A patch of methionines and branched hydrophobic side chains, interspersed with charges and exposed backbone, requires a binder to cover nonpolar surface without stranding polar groups. Here the patch belongs to a Trm112 family protein from Nitrososphaerota, and the binder is an antibody Fv. All structures and binding outcomes below are computed predictions, not measurements.

Target sequence: MNKKMIDMLVCPIDKQFPLELHEVKSKQEAILEGVLFCSKCSRFYPIIEEIPIMLPDELRDKKQDMDFLEKNKQKLPQKIIKDAKPWHL

Starting design: VH: EVQLQQSGAELARPGASVKLSCKASGYTFTRALIQWVKQRPGQGLEWIGAINPAYGVTRYIQNFKGKATLTADKSSSTAYMQLSSLASEDSAVYYCARINYYDRPFYADYWGQGTSVTVSS VL: DIVMTQSPASLSMAIGEKVTIRCITSTDISKDLNWYQQKPGEPPKLLISEATKLQPGVPSRFSSSGYGTDFVFTIENMLSEDVADYYCLQDKTIPFTFGGGTKLEIK

Modelled complex:
Amino acid sequence: MNKKMIDMLVCPIDKQFPLELHEVKSKQEAILEGVLFCSKCSRFYPIIEEIPIMLPDELRDKKQDMDFLEKNKQKLPQKIIKDAKPWHL
Amino acid sequence: EVQLQQSGAELARPGASVKLSCKASGYTFTRALIQWVKQRPGQGLEWIGAINPAYGVTRYIQNFKGKATLTADKSSSTAYMQLSSLASEDSAVYYCARINYYDRPFYADYWGQGTSVTVSS
Amino acid sequence: DIVMTQSPASLSMAIGEKVTIRCITSTDISKDLNWYQQKPGEPPKLLISEATKLQPGVPSRFSSSGYGTDFVFTIENMLSEDVADYYCLQDKTIPFTFGGGTKLEIK
């Protein structure tokens, strides 16, 4: 995901803007891995292989999301790792 | 082989509305933005706005708020721009263009062929 | 909105001469400046992105430099095929904004 996209993204659940961007792995303007976080509903949306996974809860892959959080738990804030929706560690 | 195919020329009366289309192919429509640009005869380029087709998020430059309305249909991979309350200054060529926000190869720029809008009394 | 001041508005050059076009921005846009060429009846064509990055297939006589607020576009050894309108565009912040353009002609 290019960092410039943050201005064109809203929470798919509640339309909150802006989303918080948490970079885990980046190269220049490209975010390879990271999190988009909604401060209104506390949902997180992982960025995996440059693609933001911005889906409603019923379309999310719980195993993929939990594996992502476990992989990156040392690089992300506790409000995401321990308290985010739809699930957390 | 990214392509943006725009709809044909429009002739309209003052006060009318027109809806221009921009059909995308050769890439995943929901993974890039579509921007719209105006060019009056013999004049420069004016940025109108952009839409994120994945979420329907739109942004406009101030001068086009209330004039232009951007929409997208994911099922047909088509972006639309409606121009309302047409006046002579709306006579122009209108371009759609893709903004790629994934990185490789970065900024391979793709534009539609343009749609001419003529507003005449 | 970021104001883009492009100069000159028109330029007449002989074949083989050096073309220089400037773009000054109202605020720091780091390297987020693009240069477009437009020939009559055609859509704009991206020549340079990120202030200095030549697009594939663009001849090496085209170049650009700059960072922040002051950017320069150069054509070394102008050819007749370079007759076109040229525009800078900032893509740092939405809404994006174009410079006023430069009409390049043969002298």

Numbering is sequential along each chain and follows no antibody scheme. Binder residues are marked heavy or light, and unmarked residues are the target's. Each variant is built on and compared with the reference, the best design so far.

The first variant has phenylalanine in place of heavy Arg31, which lies against Ile51, and leucine in place of heavy Tyr101, which touches Met5 and shares a backbone hydrogen bond with Asn2. It is predicted to underperform the reference. No reliable pose emerges, and the two effects cannot be separated.

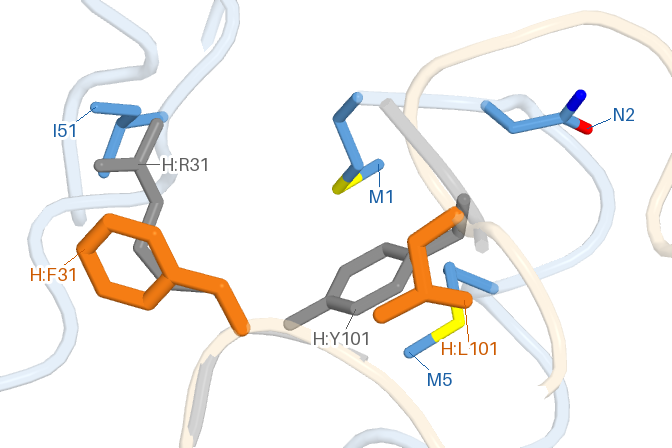
Leucine for heavy Tyr101 and phenylalanine for heavy Arg31, overlaid on the earlier pose near Asn2, Met5 and Ile51, with old side chains gray, new ones orange and target residues blue. In every panel, a dashed line is a polar contact in that particular model; some don't hold up in repeat predictions, and the text doesn't count them.

Phenylalanine in place of heavy Val57 alters a CDR-H2 contact with Met8 and Val10. The modelled variant engages the target less strongly than the reference does. Its placement is uncertain, leaving the cause unknown.

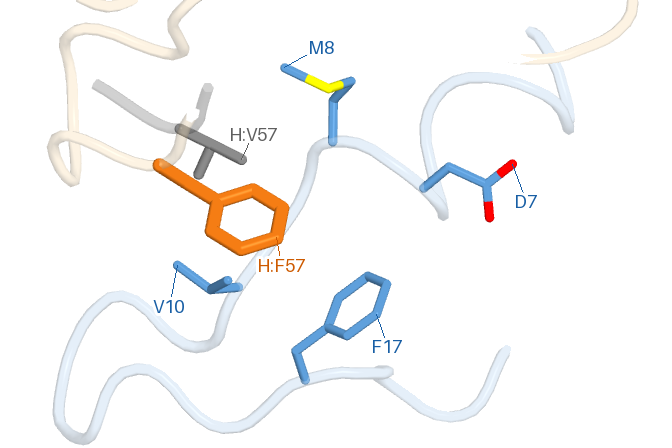
Phenylalanine for heavy Val57, near Met8, Val10 and Phe17.

Heavy Arg59 hydrogen-bonds to the Asp7 backbone and rests on Met8. With phenylalanine in its place, the predicted interface is less stable. The pose is unresolved, but a phenyl ring cannot supply that bond, which may explain the loss.

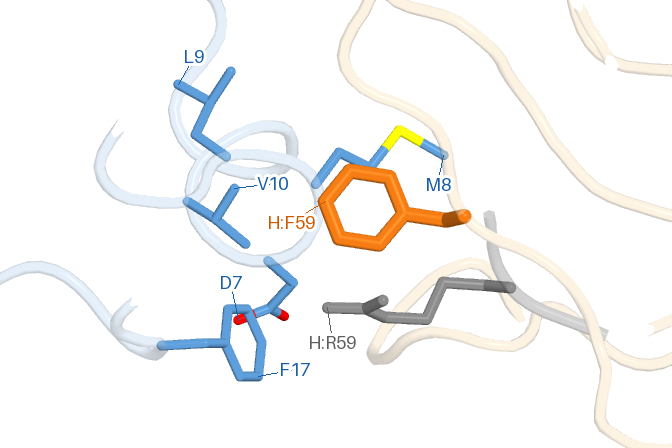
Phenylalanine for heavy Arg59, near Asp7, Met8 and Phe17.

Tyrosine in place of heavy Arg31 changes the CDR-H1 contact with Ile51. This binder is expected to engage less tightly than the reference. There is no dependable structure, though both variants with a ring here fare worse, perhaps because the position suits a flexible or charged side chain.

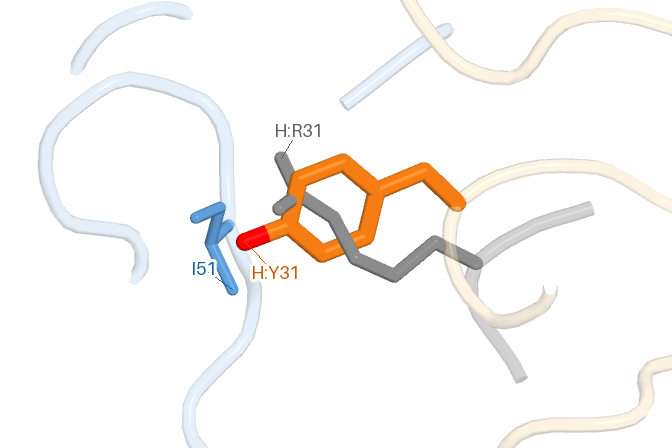
Tyrosine for heavy Arg31, beside Ile51.

Heavy Asn52, in CDR-H2, hydrogen-bonds to the Met8 backbone. With glycine in its place, the binder is predicted to fall behind the reference. No clear pose results, but glycine has no side chain to make that bond and may also loosen the loop.

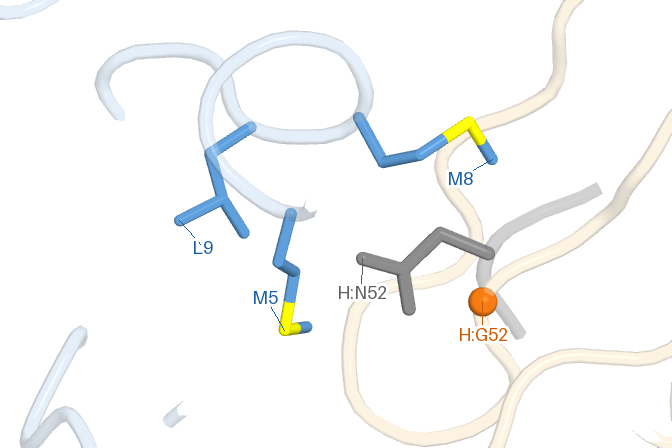
Glycine for heavy Asn52, near Met5, Met8 and Leu9.

Tryptophan in place of heavy Asn52 puts a large ring at the same backbone contact. Computed engagement is weaker than for the reference, again with uncertain geometry. Losses at both extremes of size suggest that asparagine's compact amide matters.

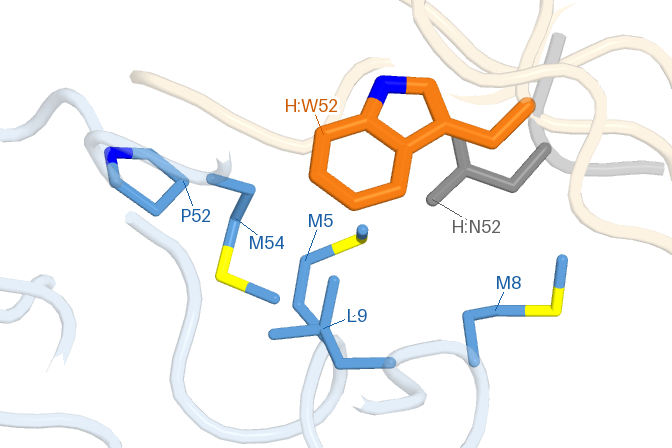
Tryptophan for heavy Asn52, near Met8, Leu9 and Met54.

The next variant combines tyrosine in place of heavy Ala54, which has no persistent target contact, with phenylalanine in place of heavy Tyr101, the neighbor of Asn2 and Met5. The modelled interface is less stable. Without a trustworthy pose neither substitution can be singled out, and the starting design remains the reference.

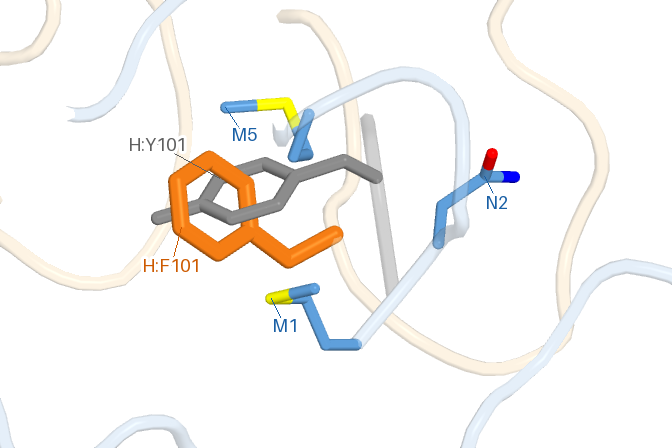
Phenylalanine for heavy Tyr101, near Met1, Asn2 and Met5.

Glutamine in place of heavy Tyr55, which rests on Leu9 and Met54, is paired with asparagine in place of heavy Tyr101, beside Asn2 and Met5. This binder is predicted to engage far more tightly than the reference, and both substitutions are carried forward. Heavy Gln55 hydrogen-bonds to the Val10 backbone, while heavy Asn101 keeps the backbone bond to Asn2 and the contact with Met5. Elsewhere, heavy Arg104 loses its salt bridge to Glu50, and light Asp32 no longer packs against Lys4. An amide that satisfies exposed backbone plausibly fixes CDR-H2 more precisely than a ring does, although neither substitution is tested alone.

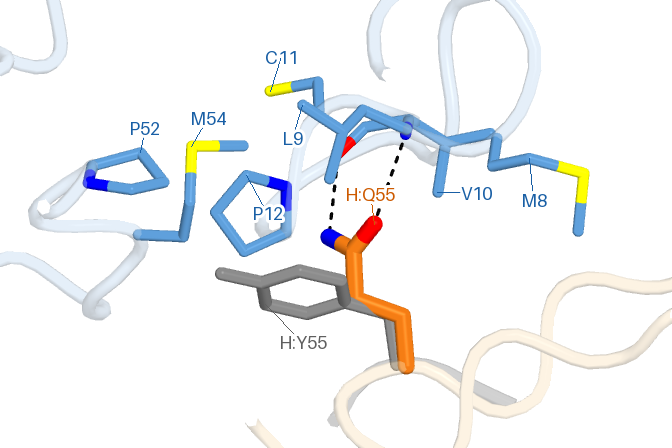
Glutamine for heavy Tyr55, near Leu9, Val10 and Met54.

Leucine in place of heavy Phe106 changes a CDR-H3 residue that covers Asn2, Lys4 and Met5. In the prediction, the variant underperforms the reference by a wide margin. Leucine still reaches Asn2 and Lys4 but not Met5. A broad, flat ring may fit the start of this target helix better than a branched chain.

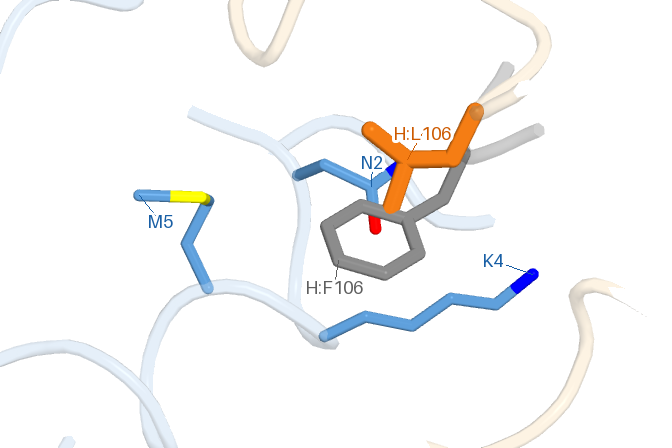
Leucine for heavy Phe106, near Asn2, Lys4 and Met5.

Phenylalanine in place of heavy Val57, which touches Met8 and Val10, is now assessed on the current reference. The variant is computed to engage more strongly and becomes the reference. The ring keeps those contacts and adds Leu9 and Phe17, while heavy Asn52 loses its packing against Met8. Fuller coverage of the hydrophobic patch probably accounts for the gain. The same substitution is unfavorable in the starting design, so its benefit appears to depend on heavy Gln55, heavy Asn101 or both.

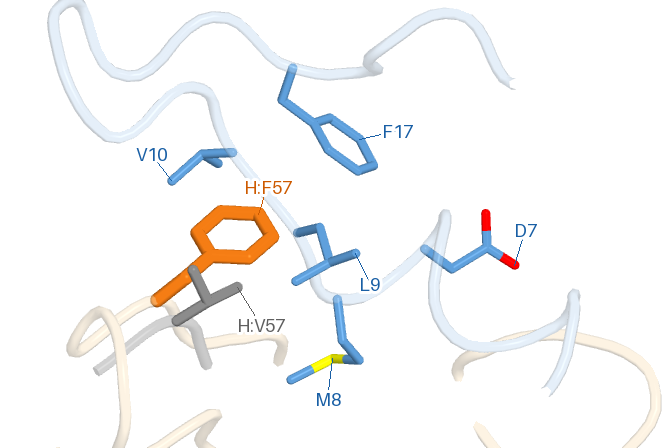
Phenylalanine for heavy Val57, among Met8, Leu9, Val10 and Phe17.

Tryptophan in place of heavy Phe57 enlarges the ring lying on Met8, Leu9, Val10 and Phe17. The predicted interface is much less stable. The indole misses Leu9, and heavy Arg59 parts from Phe17, suggesting that the extra bulk disturbs a close fit.

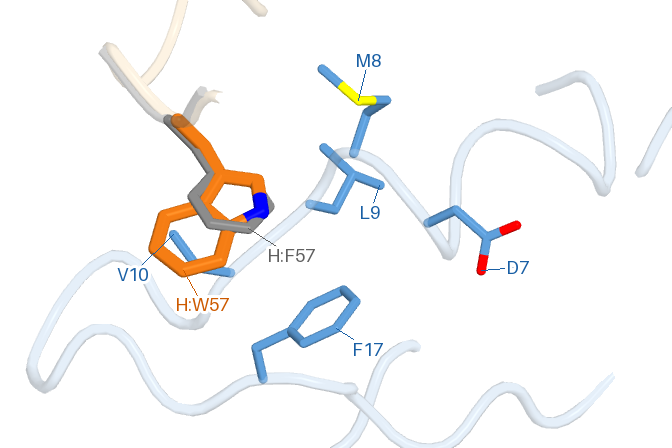
Tryptophan for heavy Phe57, among Met8, Leu9, Val10 and Phe17.

Arginine in place of heavy Asn52 brings a long, charged donor to the contact with the Met8 backbone. The binder is expected to engage far less tightly than the reference. Arginine lies along Met8 and Leu9 without making the hydrogen bond, and heavy Phe57 loses Leu9, although light Lys31 gains a salt bridge to Glu29. The donor here apparently needs to be short.

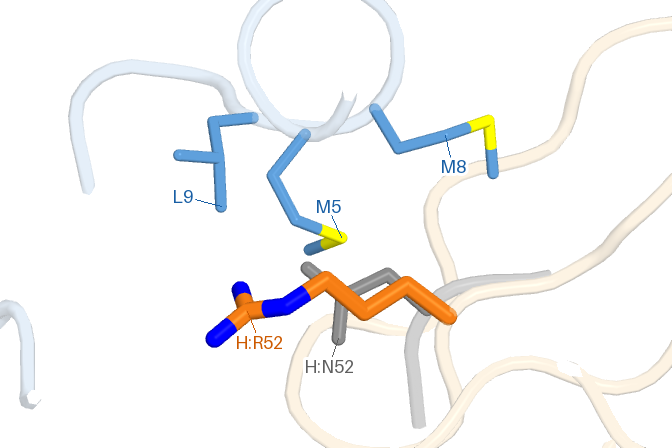
Arginine for heavy Asn52, near Met5, Met8 and Leu9.

Another variant has phenylalanine in place of light Lys31, which grazes Glu29, and alanine in place of light Ile94, which rests on Met8. It is predicted to underperform the reference. The phenylalanine finds no lasting partner, and the alanine only brushes Asp7. Uncovering Met8 is a likely cost, though either substitution could contribute.

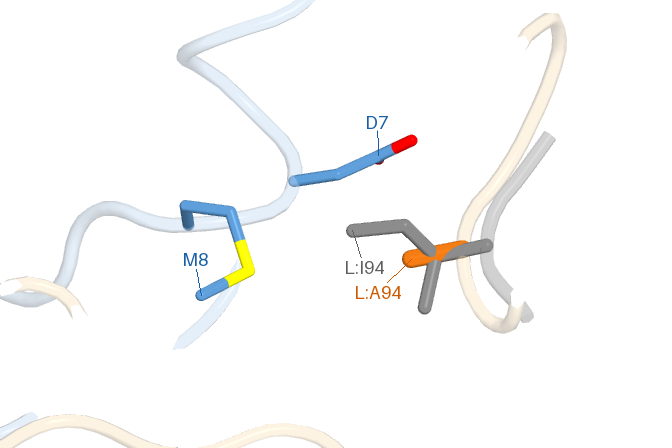
Alanine for light Ile94, near Asp7 and Met8.

Glycine in place of heavy Ala32 alters a CDR-H1 position with no sustained target contact. Modelled engagement is about as strong as that of the reference, which is retained. Glycine likewise stays clear of the target, and a salt bridge between light Lys31 and Glu29 appears without evident benefit.

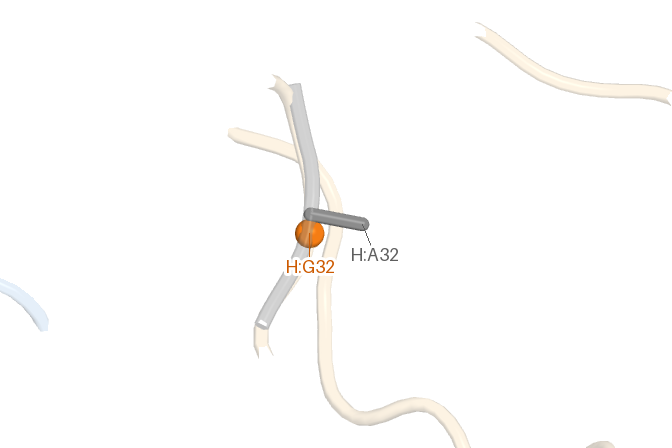
Glycine for heavy Ala32, with no target residue near enough to draw.

Heavy Arg104 touches Ala30 and sits near the like charge of Lys27, while heavy Phe106 covers Asn2, Lys4 and Met5. With alanine in place of the former and tyrosine in place of the latter, the computed interface is about as stable as before, and the reference stands. The alanine makes no regular contact, the tyrosine keeps only Asn2, heavy Phe57 loses Leu9, and light Lys31 pairs with Glu29. Relief of repulsion may offset the lost packing. Alternatively, given the leucine result, a ring at heavy position 106 may matter more than the Met5 contact itself.

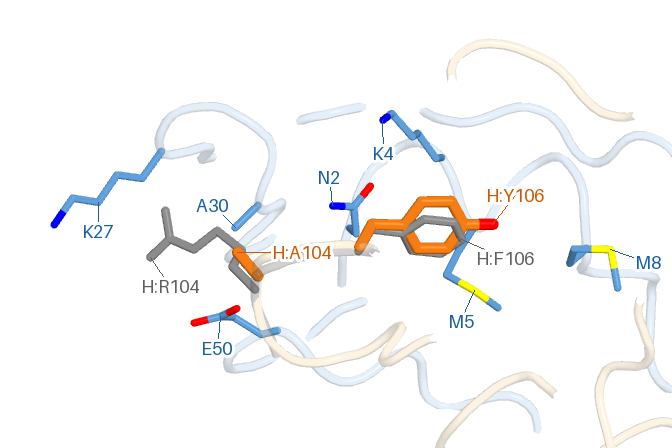
Tyrosine for heavy Phe106 and alanine for heavy Arg104, with Asn2, Lys4, Met5, Lys27 and Ala30.

Isoleucine in place of heavy Asn52, which bonds to the Met8 backbone, is combined with isoleucine in place of heavy Phe57, which spans Met8, Leu9, Val10 and Phe17. This binder is expected to engage the target far less tightly than the reference does. It cannot be placed with any certainty, and the two substitutions cannot be weighed separately. Isoleucine offers neither a side-chain donor nor the breadth of a ring, so both positions may suffer.

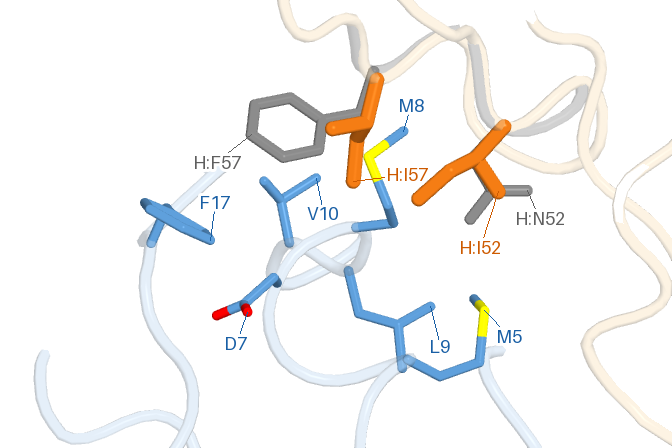
Isoleucine for both heavy Phe57 and heavy Asn52, overlaid on the earlier pose near Met8, Leu9, Val10 and Phe17.

Glycine in place of heavy Pro105 changes a CDR-H3 residue that has no consistent contact with the target. The binder is predicted to outperform the reference, and the substitution is kept. Glycine only skims Asn2, but heavy Asn101 gains a hydrogen bond to the Asn2 backbone, and light Asp32 is no longer close to the like charge of Glu29. Removing proline's constraint may let the loop settle into better bonding geometry.

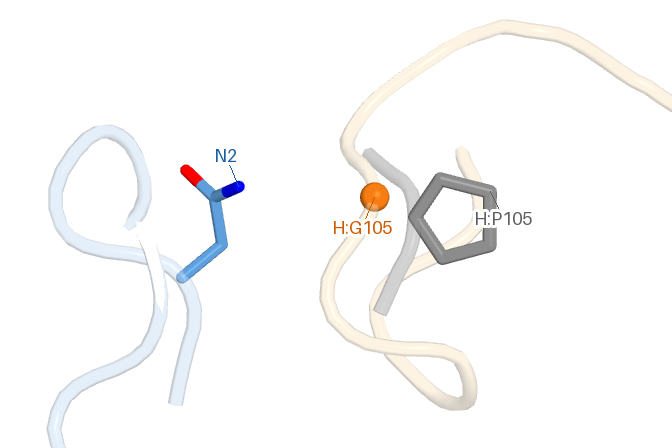
Glycine for heavy Pro105, beside Asn2.

The best design overall carries heavy Gln55, heavy Phe57, heavy Asn101 and heavy Gly105, and is predicted to bind far better than the starting design, with a well-defined interface.

Final design: VH: EVQLQQSGAELARPGASVKLSCKASGYTFTRALIQWVKQRPGQGLEWIGAINPAQGFTRYIQNFKGKATLTADKSSSTAYMQLSSLASEDSAVYYCARINNYDRGFYADYWGQGTSVTVSS VL: DIVMTQSPASLSMAIGEKVTIRCITSTDISKDLNWYQQKPGEPPKLLISEATKLQPGVPSRFSSSGYGTDFVFTIENMLSEDVADYYCLQDKTIPFTFGGGTKLEIK

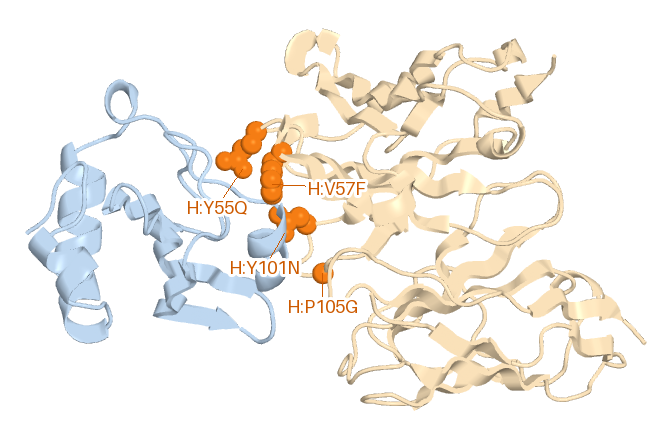
The final complex, with the target pale blue, the binder pale orange and side chains that differ from the start as orange spheres.

The predictions favor a binder that combines hydrogen bonds to the target backbone with closely fitted hydrophobic cover. The amides of heavy Asn52, heavy Gln55 and heavy Asn101 reach the backbone at Met8, Val10 and Asn2, respectively, and heavy Arg59 does so at Asp7. With these in place, phenylalanine suits heavy position 57, spanning Met8, Leu9, Val10 and Phe17. Heavy Leu33, light Ile94 and the ring of heavy Phe106 together cover Met5 and Met8, while the acidic light Asp32 and light Asp91 pair with Lys4. Glycine is preferred to proline at heavy position 105. The predictions disfavor replacing heavy Asn52, placing rings at heavy positions 31 or 59, enlarging heavy Phe57 to tryptophan, reducing heavy Phe106 to leucine and, less certainly, trimming light Ile94. They also support retrying a rejected substitution once its neighbors have changed.